Side-chain changes in a minibinder against Gp34.23

The starting design was a 70-residue minibinder of four helices, set against a mostly helical face of the target, Gp34.23.

Target sequence: MNCKKKVEVTQTQAQAIEEGKKHYLKMAHEDSEKVIRICGEFKPWEFMRLVFVAEHFLADIGAKPPWEESFAPLNSISPLDLRRAIKYGYVIKEDVENGKAA

Starting design: NRIDKITNYLLNRFFFSGEAIEKIRAKASKKVIREQLREIVKNDLEDISEEKAKKLYKKLKKAFKEAVKQ

Structure prediction before any mutation:
Amino acid sequence: MNCKKKVEVTQTQAQAIEEGKKHYLKMAHEDSEKVIRICGEFKPWEFMRLVFVAEHFLADIGAKPPWEESFAPLNSISPLDLRRAIKYGYVIKEDVENGKAA
Amino acid sequence: NRIDKITNYLLNRFFFSGEAIEKIRAKASKKVIREQLREIVKNDLEDISEEKAKKLYKKLKKAFKEAVKQ
């Protein structure tokens, strides 16, 4: 009975999240045999979530450069909200606001 | 263990890729970054509560900023 509310993101943030998921999932498949040999039971989705969130954390704290190009909207999403968006999904703020607008 | 192996992968990727900002390499030791990544991995795999995760990320961000300011 965990009724956590889904994170609300803008459409451009949603596009960046989906692009990131795609990028890191591809990387998981390209690196998954190596990671499995090192770590044992690594699933591609779990790998994608862990690496994406960890690298976003490093950008958020300033340890590496901010995201650029199609990933730049991630710079306005906290690492916790990114993890929530990947694990539990998100809703797009524009859709919620349109439901209110006349 | 699994947490440490994943942490080492993330750490090597961060330092090997050349993405680390030069002043971070000079000020934040590999050990400090490793411990922060380890905590993120551990808490994700243990699926800690959102309240605990929020406190953790805030604590790690503060600790990192202090380590860099020296």

The binder's first helix lay along a hydrophobic stretch of the target that included Ile38, Phe47, Leu50, Ala54 and Leu58, and its second helix met the target loop at Ala63. The third and fourth helices covered target Phe57, Ile61 and Leu80 and brought acidic side chains up to a basic patch of target Arg49, Arg83, Arg84 and Lys87. All structures and binding outcomes here were predicted from modeled complexes, and none was measured. Each variant was made from the incumbent, the best design so far, and compared with it.

I21M+E50D changed binder Ile21, which touched target Ala63 and Lys64, and binder Glu50, which lay against target Lys4 and paired with Arg84. Carrying these changes, the binder was predicted to bind about as well as the incumbent, which was retained. Met21 made no lasting contact, while Asp50 formed salt bridges with target Arg83 and Arg84. The loop contact may have been dispensable, or its loss offset.

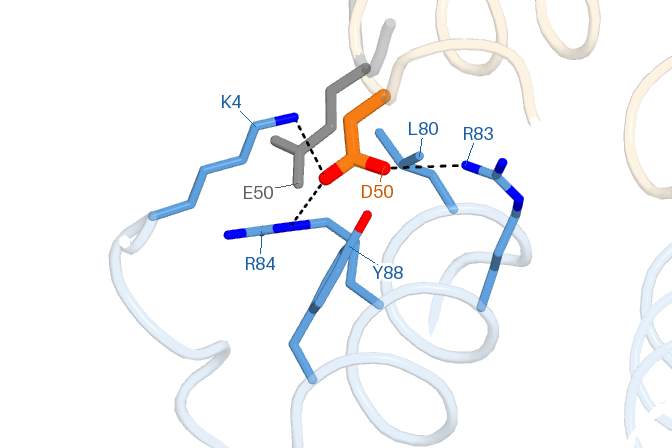
E50D is shown with target Lys4, Arg83 and Arg84, with the old side chain in gray, the new one in orange and target residues in blue. The close-ups each come from a single predicted structure, whose polar contacts are dashed; the text counts only contacts that most of the models share.

L10Y+K54I replaced binder Leu10, which rested on target Val51 and Ala54, and binder Lys54, which lay on target Leu80. If these changes were made, the binder was expected to bind worse. Ile54 still reached Leu80, but Tyr10 kept only Ala54, suggesting that the ring fitted poorly against that target helix.

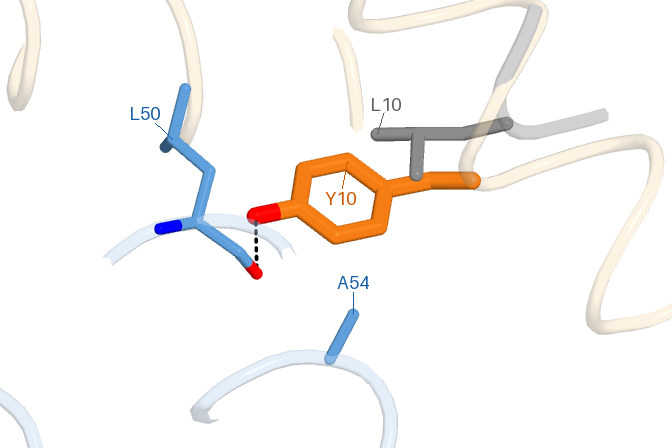
L10Y is shown with target Leu50 and Ala54, the old binder laid onto the new pose.

Y9R+I21D altered binder Ile21 at the target loop and binder Tyr9, which hydrogen-bonded to target Asp31 and contacted Val35 and Phe47. For this variant, the predicted strength of binding shrank. Arg9 turned to target Arg37 and Ile38, and Asp21 kept only the backbone hydrogen bond to Ala63. Since losing the Ile21 contacts had been tolerated, the missing aromatic ring was the likelier cause.

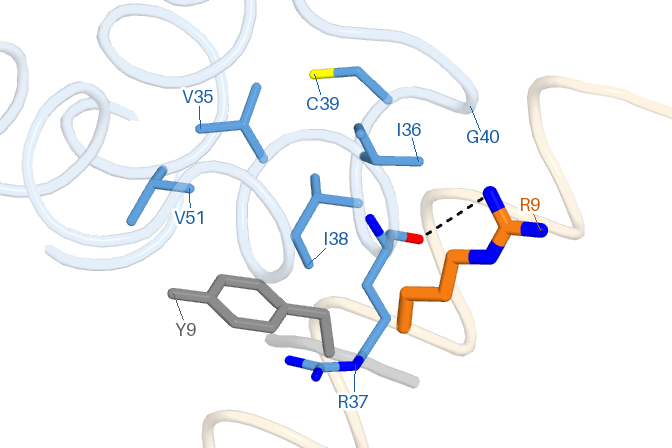
Y9R is shown with target Val35, Arg37 and Ile38.

L10M+L60W changed binder Leu10, on target Val51 and Ala54, and binder Leu60, on target Phe57. With this pair, the binder's modeled hold on the target loosened. Met10 moved to target Leu50 and Trp60 stayed on Phe57, while binder Phe14 and Ile24 left target Ala63. Either new side chain could have disturbed the seating of the helices.

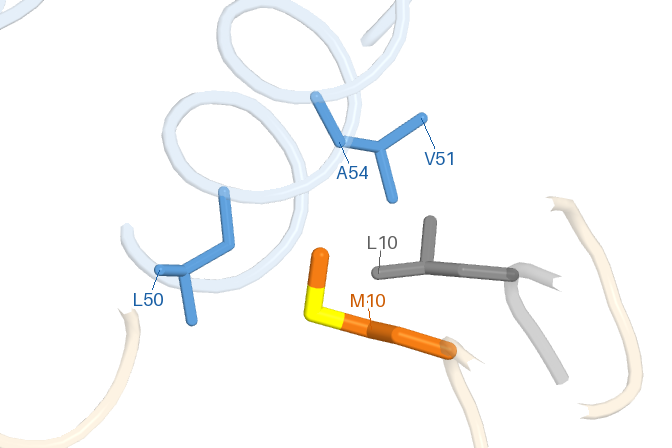
L10M is shown with target Leu50, Val51 and Ala54.

L10A+Y57A truncated binder Leu10 along with Tyr57, a fourth-helix residue that covered target Pro79 and Leu80. Making these changes sent predicted binding down. The binder shifted, with Ala10 out of steady contact and Ala57 touching target Phe57 instead. Less buried hydrophobic surface was a plausible reason.

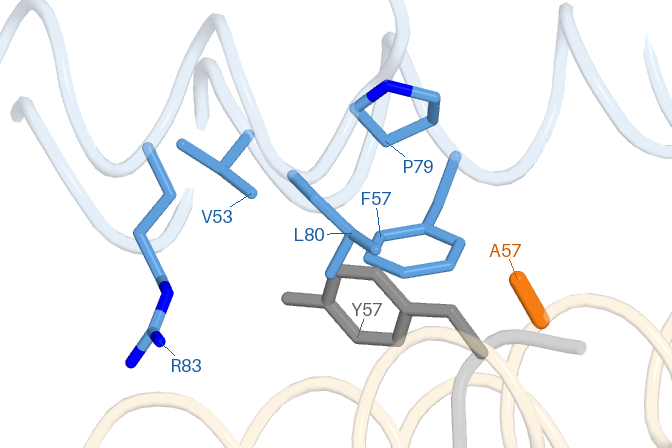
Y57A is shown with target Phe57, Pro79 and Leu80.

Y9L+Y57V removed the binder rings that sat on target Val35 and Phe47 and on target Pro79 and Leu80. Computed binding by this variant trailed that of the incumbent. Leu9 touched target Lys34, Val35, Ile38 and Phe47 but could not hydrogen-bond to Asp31, and Val57 exchanged target Pro79 for Phe57. Smaller aliphatic groups apparently substituted poorly for a ring at one or both sites.

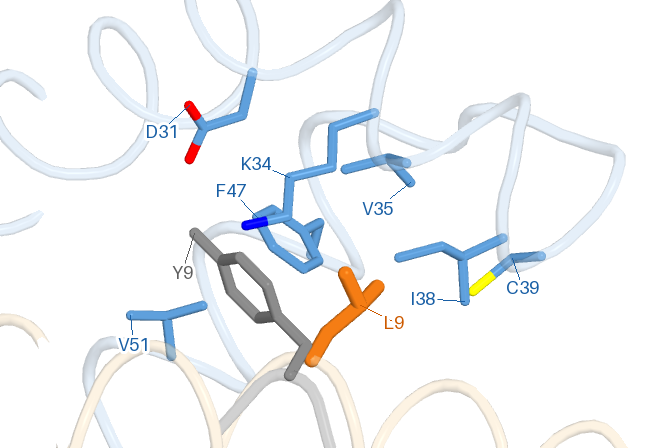
Y9L is shown with target Asp31, Lys34, Val35, Ile38 and Phe47.

D44Y+K61W replaced binder Asp44, salt-bridged from the third helix to target Arg49 and Arg83, and binder Lys61, salt-bridged to target Asp60. Carrying both changes, the binder was greatly impaired in predicted binding. It could not be placed reliably on the target, so new contacts were unknown. The loss of complementary charges probably contributed.

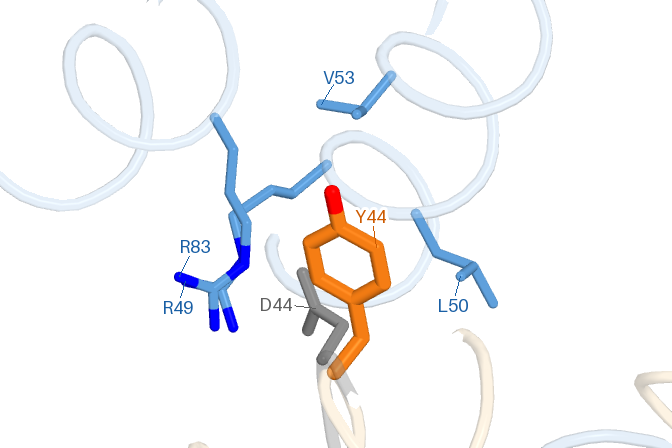
D44Y is shown with target Arg49, Leu50 and Arg83.

I24L+L37V changed binder Ile24, which touched target Ala63 from the second helix, and binder Leu37, which touched target Leu58 from the third. With these changes made, the binder was expected to bind less well. Neither new residue held a steady contact, and binder Phe14 also lost Ala63. Side-chain shape and reach seemed to matter even when hydrophobic character was preserved.

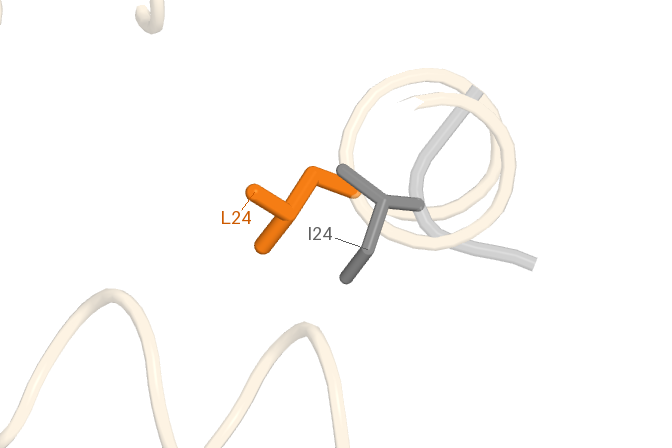
I24L is shown with the old binder laid onto the new pose and no target residue near enough to draw.

D44F+Y57Q changed binder Asp44, paired with target Arg49 and Arg83, and binder Tyr57, over target Pro79 and Leu80. For this variant, the computed strength of binding fell sharply. No dependable arrangement of the complex emerged. Removing an acid from the basic patch and putting a polar amide on a hydrophobic surface may both have been costly.

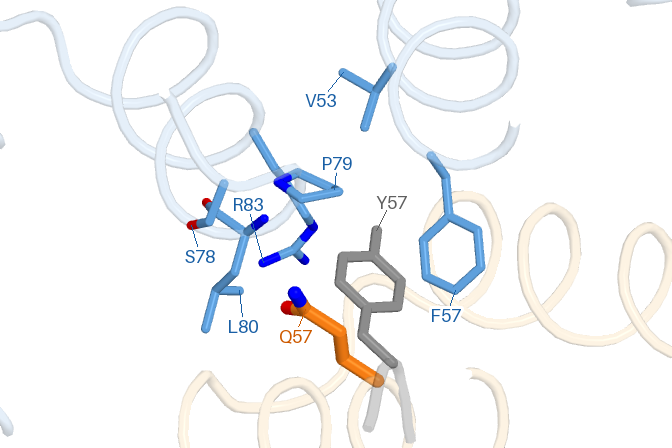
Y57Q is shown with target Phe57, Pro79 and Leu80.

I6V+E50D shortened binder Ile6, which contacted target Cys39, Phe42 and Leu50, and binder Glu50, the partner of target Arg84. With these changes, the predicted hold on the target was essentially unchanged, and the starting design remained the incumbent. Val6 touched target Ile38 and Leu50, and Asp50 again paired with Arg83 and Arg84. Each shorter residue appeared able to do a similar job.

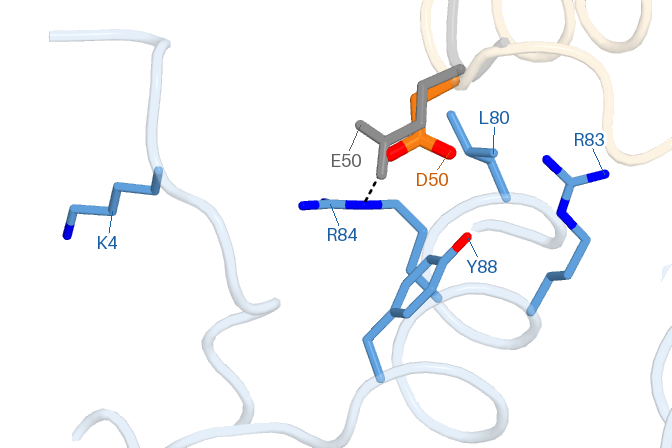
E50D is shown with target Lys4, Arg83, Arg84 and Tyr88.

Y9W+I21V changed binder Tyr9, beside target Asp31, Val35 and Phe47, and binder Ile21, on target Ala63 and Lys64. Making these changes left predicted binding about level, and they were not carried forward. Val21 preserved the loop contacts, while Trp9 spread over target Met27, Lys34, Ile38, Phe47 and Val51. A broad aromatic face evidently could serve without the Asp31 hydrogen bond.

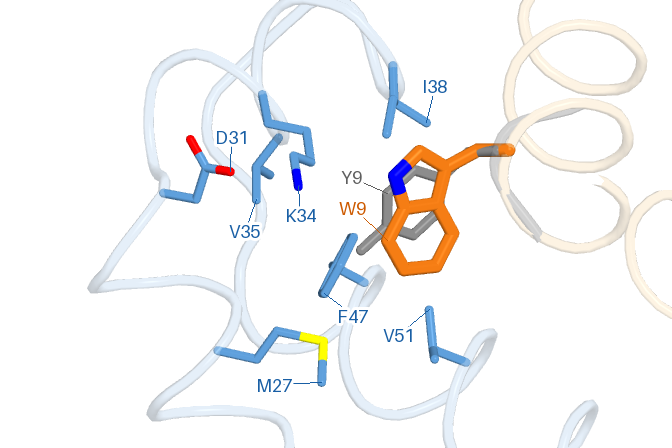
Y9W is shown with target Met27, Lys34, Ile38, Phe47 and Val51.

F14R+L60A replaced binder Phe14, on target Leu58 and Ala63, and binder Leu60, on target Phe57. Predicted binding by this variant fell far behind that of the incumbent. Arg14 gained a salt bridge to target Glu55 but approached the like-charged Lys64, and Ala60 still touched Phe57. Repulsion and reduced hydrophobic bulk may have outweighed the new ion pair.

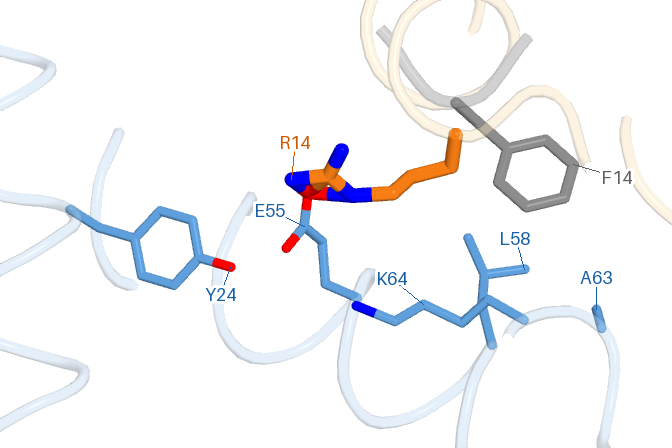
F14R is shown with target Glu55, Leu58, Ala63 and Lys64.

K5Q+I21W changed binder Lys5, which touched target Ile38 and hydrogen-bonded to its backbone, and binder Ile21, on target Ala63 and Lys64. Carrying this pair, the binder was impaired in modeled binding. Gln5 stayed on Ile38 without the hydrogen bond, and Trp21 retained only Lys64. Because Met21 had shed the loop contacts without a net penalty, the lost Lys5 bond or the bulk of tryptophan seemed a better explanation.

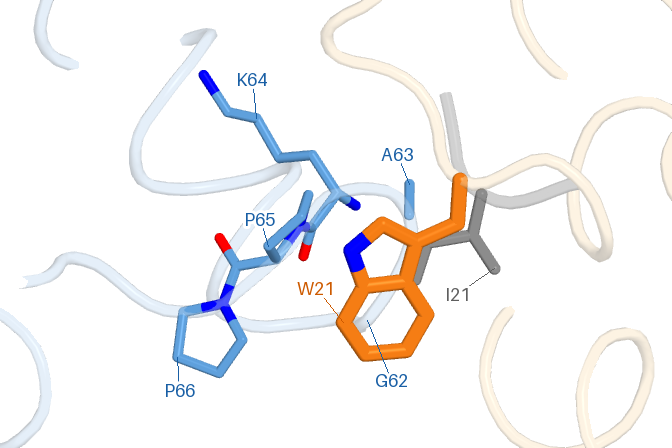
I21W is shown with target Ala63, Lys64 and Pro65.

A20L+F64Y changed binder Ala20, which only grazed target Ala63, and binder Phe64, which lay on target Ile61 and Ala63. If these changes were made, the binder was expected to bind better, and this variant became the incumbent. Tyr64 kept the same partners and Leu20 had no stable one, so their own contacts did not explain the gain. Elsewhere, binder Asp44 and Asp47 gained hydrogen bonds with target Arg83 and Tyr88, respectively, possibly through a subtle resettling.

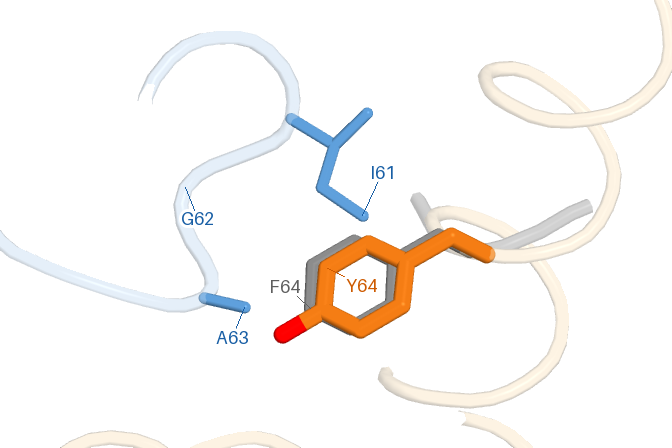
F64Y is shown with target Ile61, Gly62 and Ala63.

Y57F+L60F changed binder Tyr57, then on target Phe57, Pro79 and Leu80, and binder Leu60, also on target Phe57. For this variant, the predicted strength of binding grew, and it became the incumbent. The binder's new Phe57 contacted target Val53, Pro79, Leu80 and Arg83, while its Phe60 met target Phe57. The binder shifted, bringing its Phe14 onto target Val51 and breaking the bond from its Tyr9 to target Asp31. Dropping the hydroxyl may have let ring 57 settle into a largely nonpolar site, and ring-to-ring packing may have helped at 60, but neither effect was isolated.

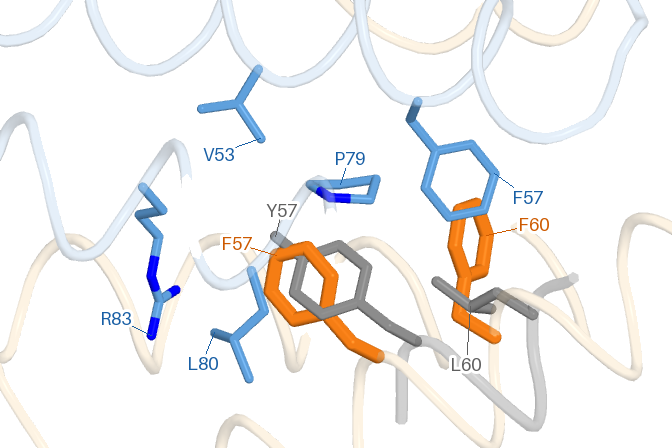
Y57F+L60F is shown with target Val53, Phe57, Pro79, Leu80 and Arg83.

F15Y+F57Y added hydroxyls to binder Phe15, which lay on target Ala54, Phe57 and Leu58, and binder Phe57, on target Val53, Pro79, Leu80 and Arg83. Computed binding by this variant trailed that of the incumbent by a wide margin. Tyr15 had no persistent contact, and Tyr57 exchanged target Val53 and Arg83 for Phe57. Burying a hydroxyl without a partner is costly, which may have counted at either site.

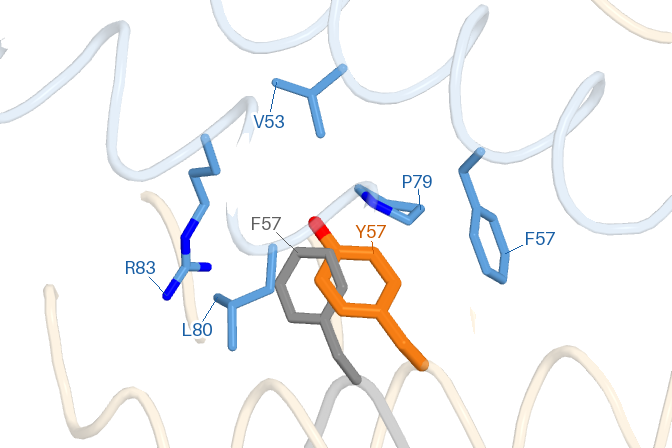
F57Y is shown with target Val53, Phe57, Pro79, Leu80 and Arg83.

D44E+E50D changed binder Asp44, paired with target Arg49 and Arg83 and linked to Lys87 by a backbone hydrogen bond, and binder Glu50, by then bonded to target Arg83 and Tyr88. Making these changes drove predicted binding steeply down. Glu44 kept the salt bridges but not the Lys87 bond, and Asp50 left Tyr88 for Arg84. With charge conserved, side-chain length was the likely issue. Earlier tolerance of E50D pointed toward position 44, although Glu50 had different partners then.

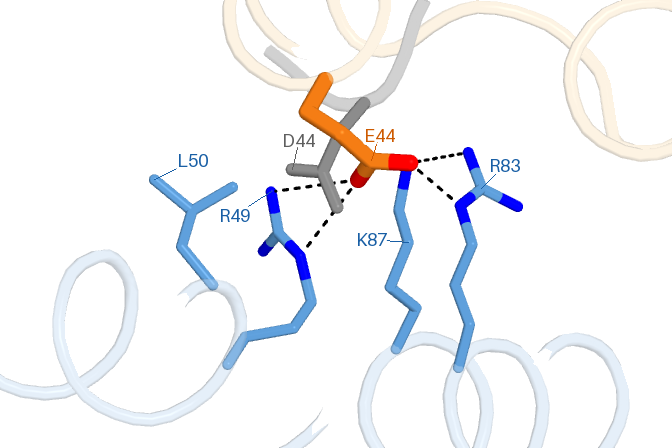
D44E is shown with target Arg49, Leu50, Arg83 and Lys87.

Y9W+L10Q changed binder Tyr9, on target Ile38 and Phe47, and binder Leu10, now only brushing target Leu50 and Ala54. Predicted binding by this variant fell far short of the incumbent's. Its placement was too uncertain to assign contacts. Trp9 had been tolerated in the starting design, so the polar Gln10 was the stronger suspect, perhaps because leucine also supported the binder's own packing.

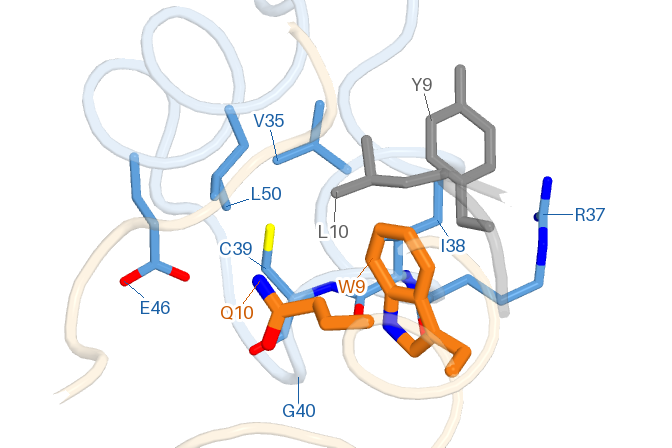
Y9W+L10Q is shown with target Val35, Ile38 and Leu50, the variant laid onto the earlier design's pose.

The best design overall carried A20L+Y57F+L60F+F64Y. Its interface was modeled with confidence, and it was predicted to bind far better than the starting design.

Final design: NRIDKITNYLLNRFFFSGELIEKIRAKASKKVIREQLREIVKNDLEDISEEKAKKLFKKFKKAYKEAVKQ

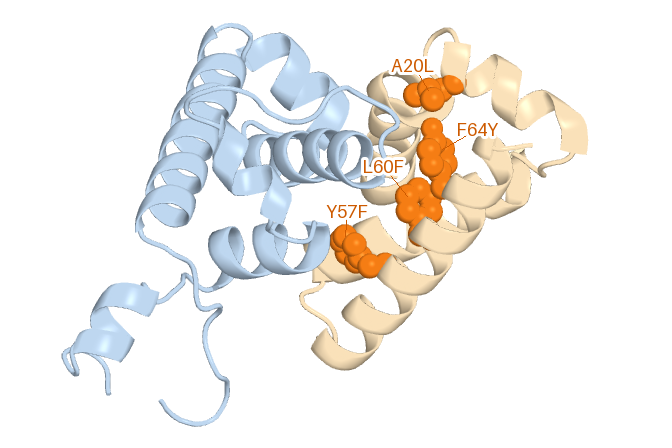
The whole final complex is shown with the target in pale blue, the binder in pale orange and side chains that differ from the start as orange spheres.

The predictions favored a binder that covered the target's hydrophobic face with aromatic rings, although paired changes left each single-position preference an inference. Binder Phe14 and Phe15 covered the target helix from Val51 to Leu58, binder Phe57 sat among target Val53, Pro79 and Leu80, and binder Phe60 met target Phe57. Binder Leu20 and Tyr64 ended up against target Leu58. The predictions also favored an aromatic residue at binder position 9, leucine at 10, and retention of Ile24 and Leu37. For charge, they favored binder Asp44, Asp47 and Glu50 against the basic patch around target Arg83, with binder Lys61 opposite target Asp60.

Valine at binder position 6 and valine or methionine at 21 were tolerated in the starting design. The predictions disfavored variants that removed or lengthened the acid at 44, replaced the ring at 9 or 57 with a nonaromatic group, or put more polar side chains at 10, 14 or 15. At position 60 they favored phenylalanine, whereas variants with the much smaller alanine or the larger tryptophan fared worse.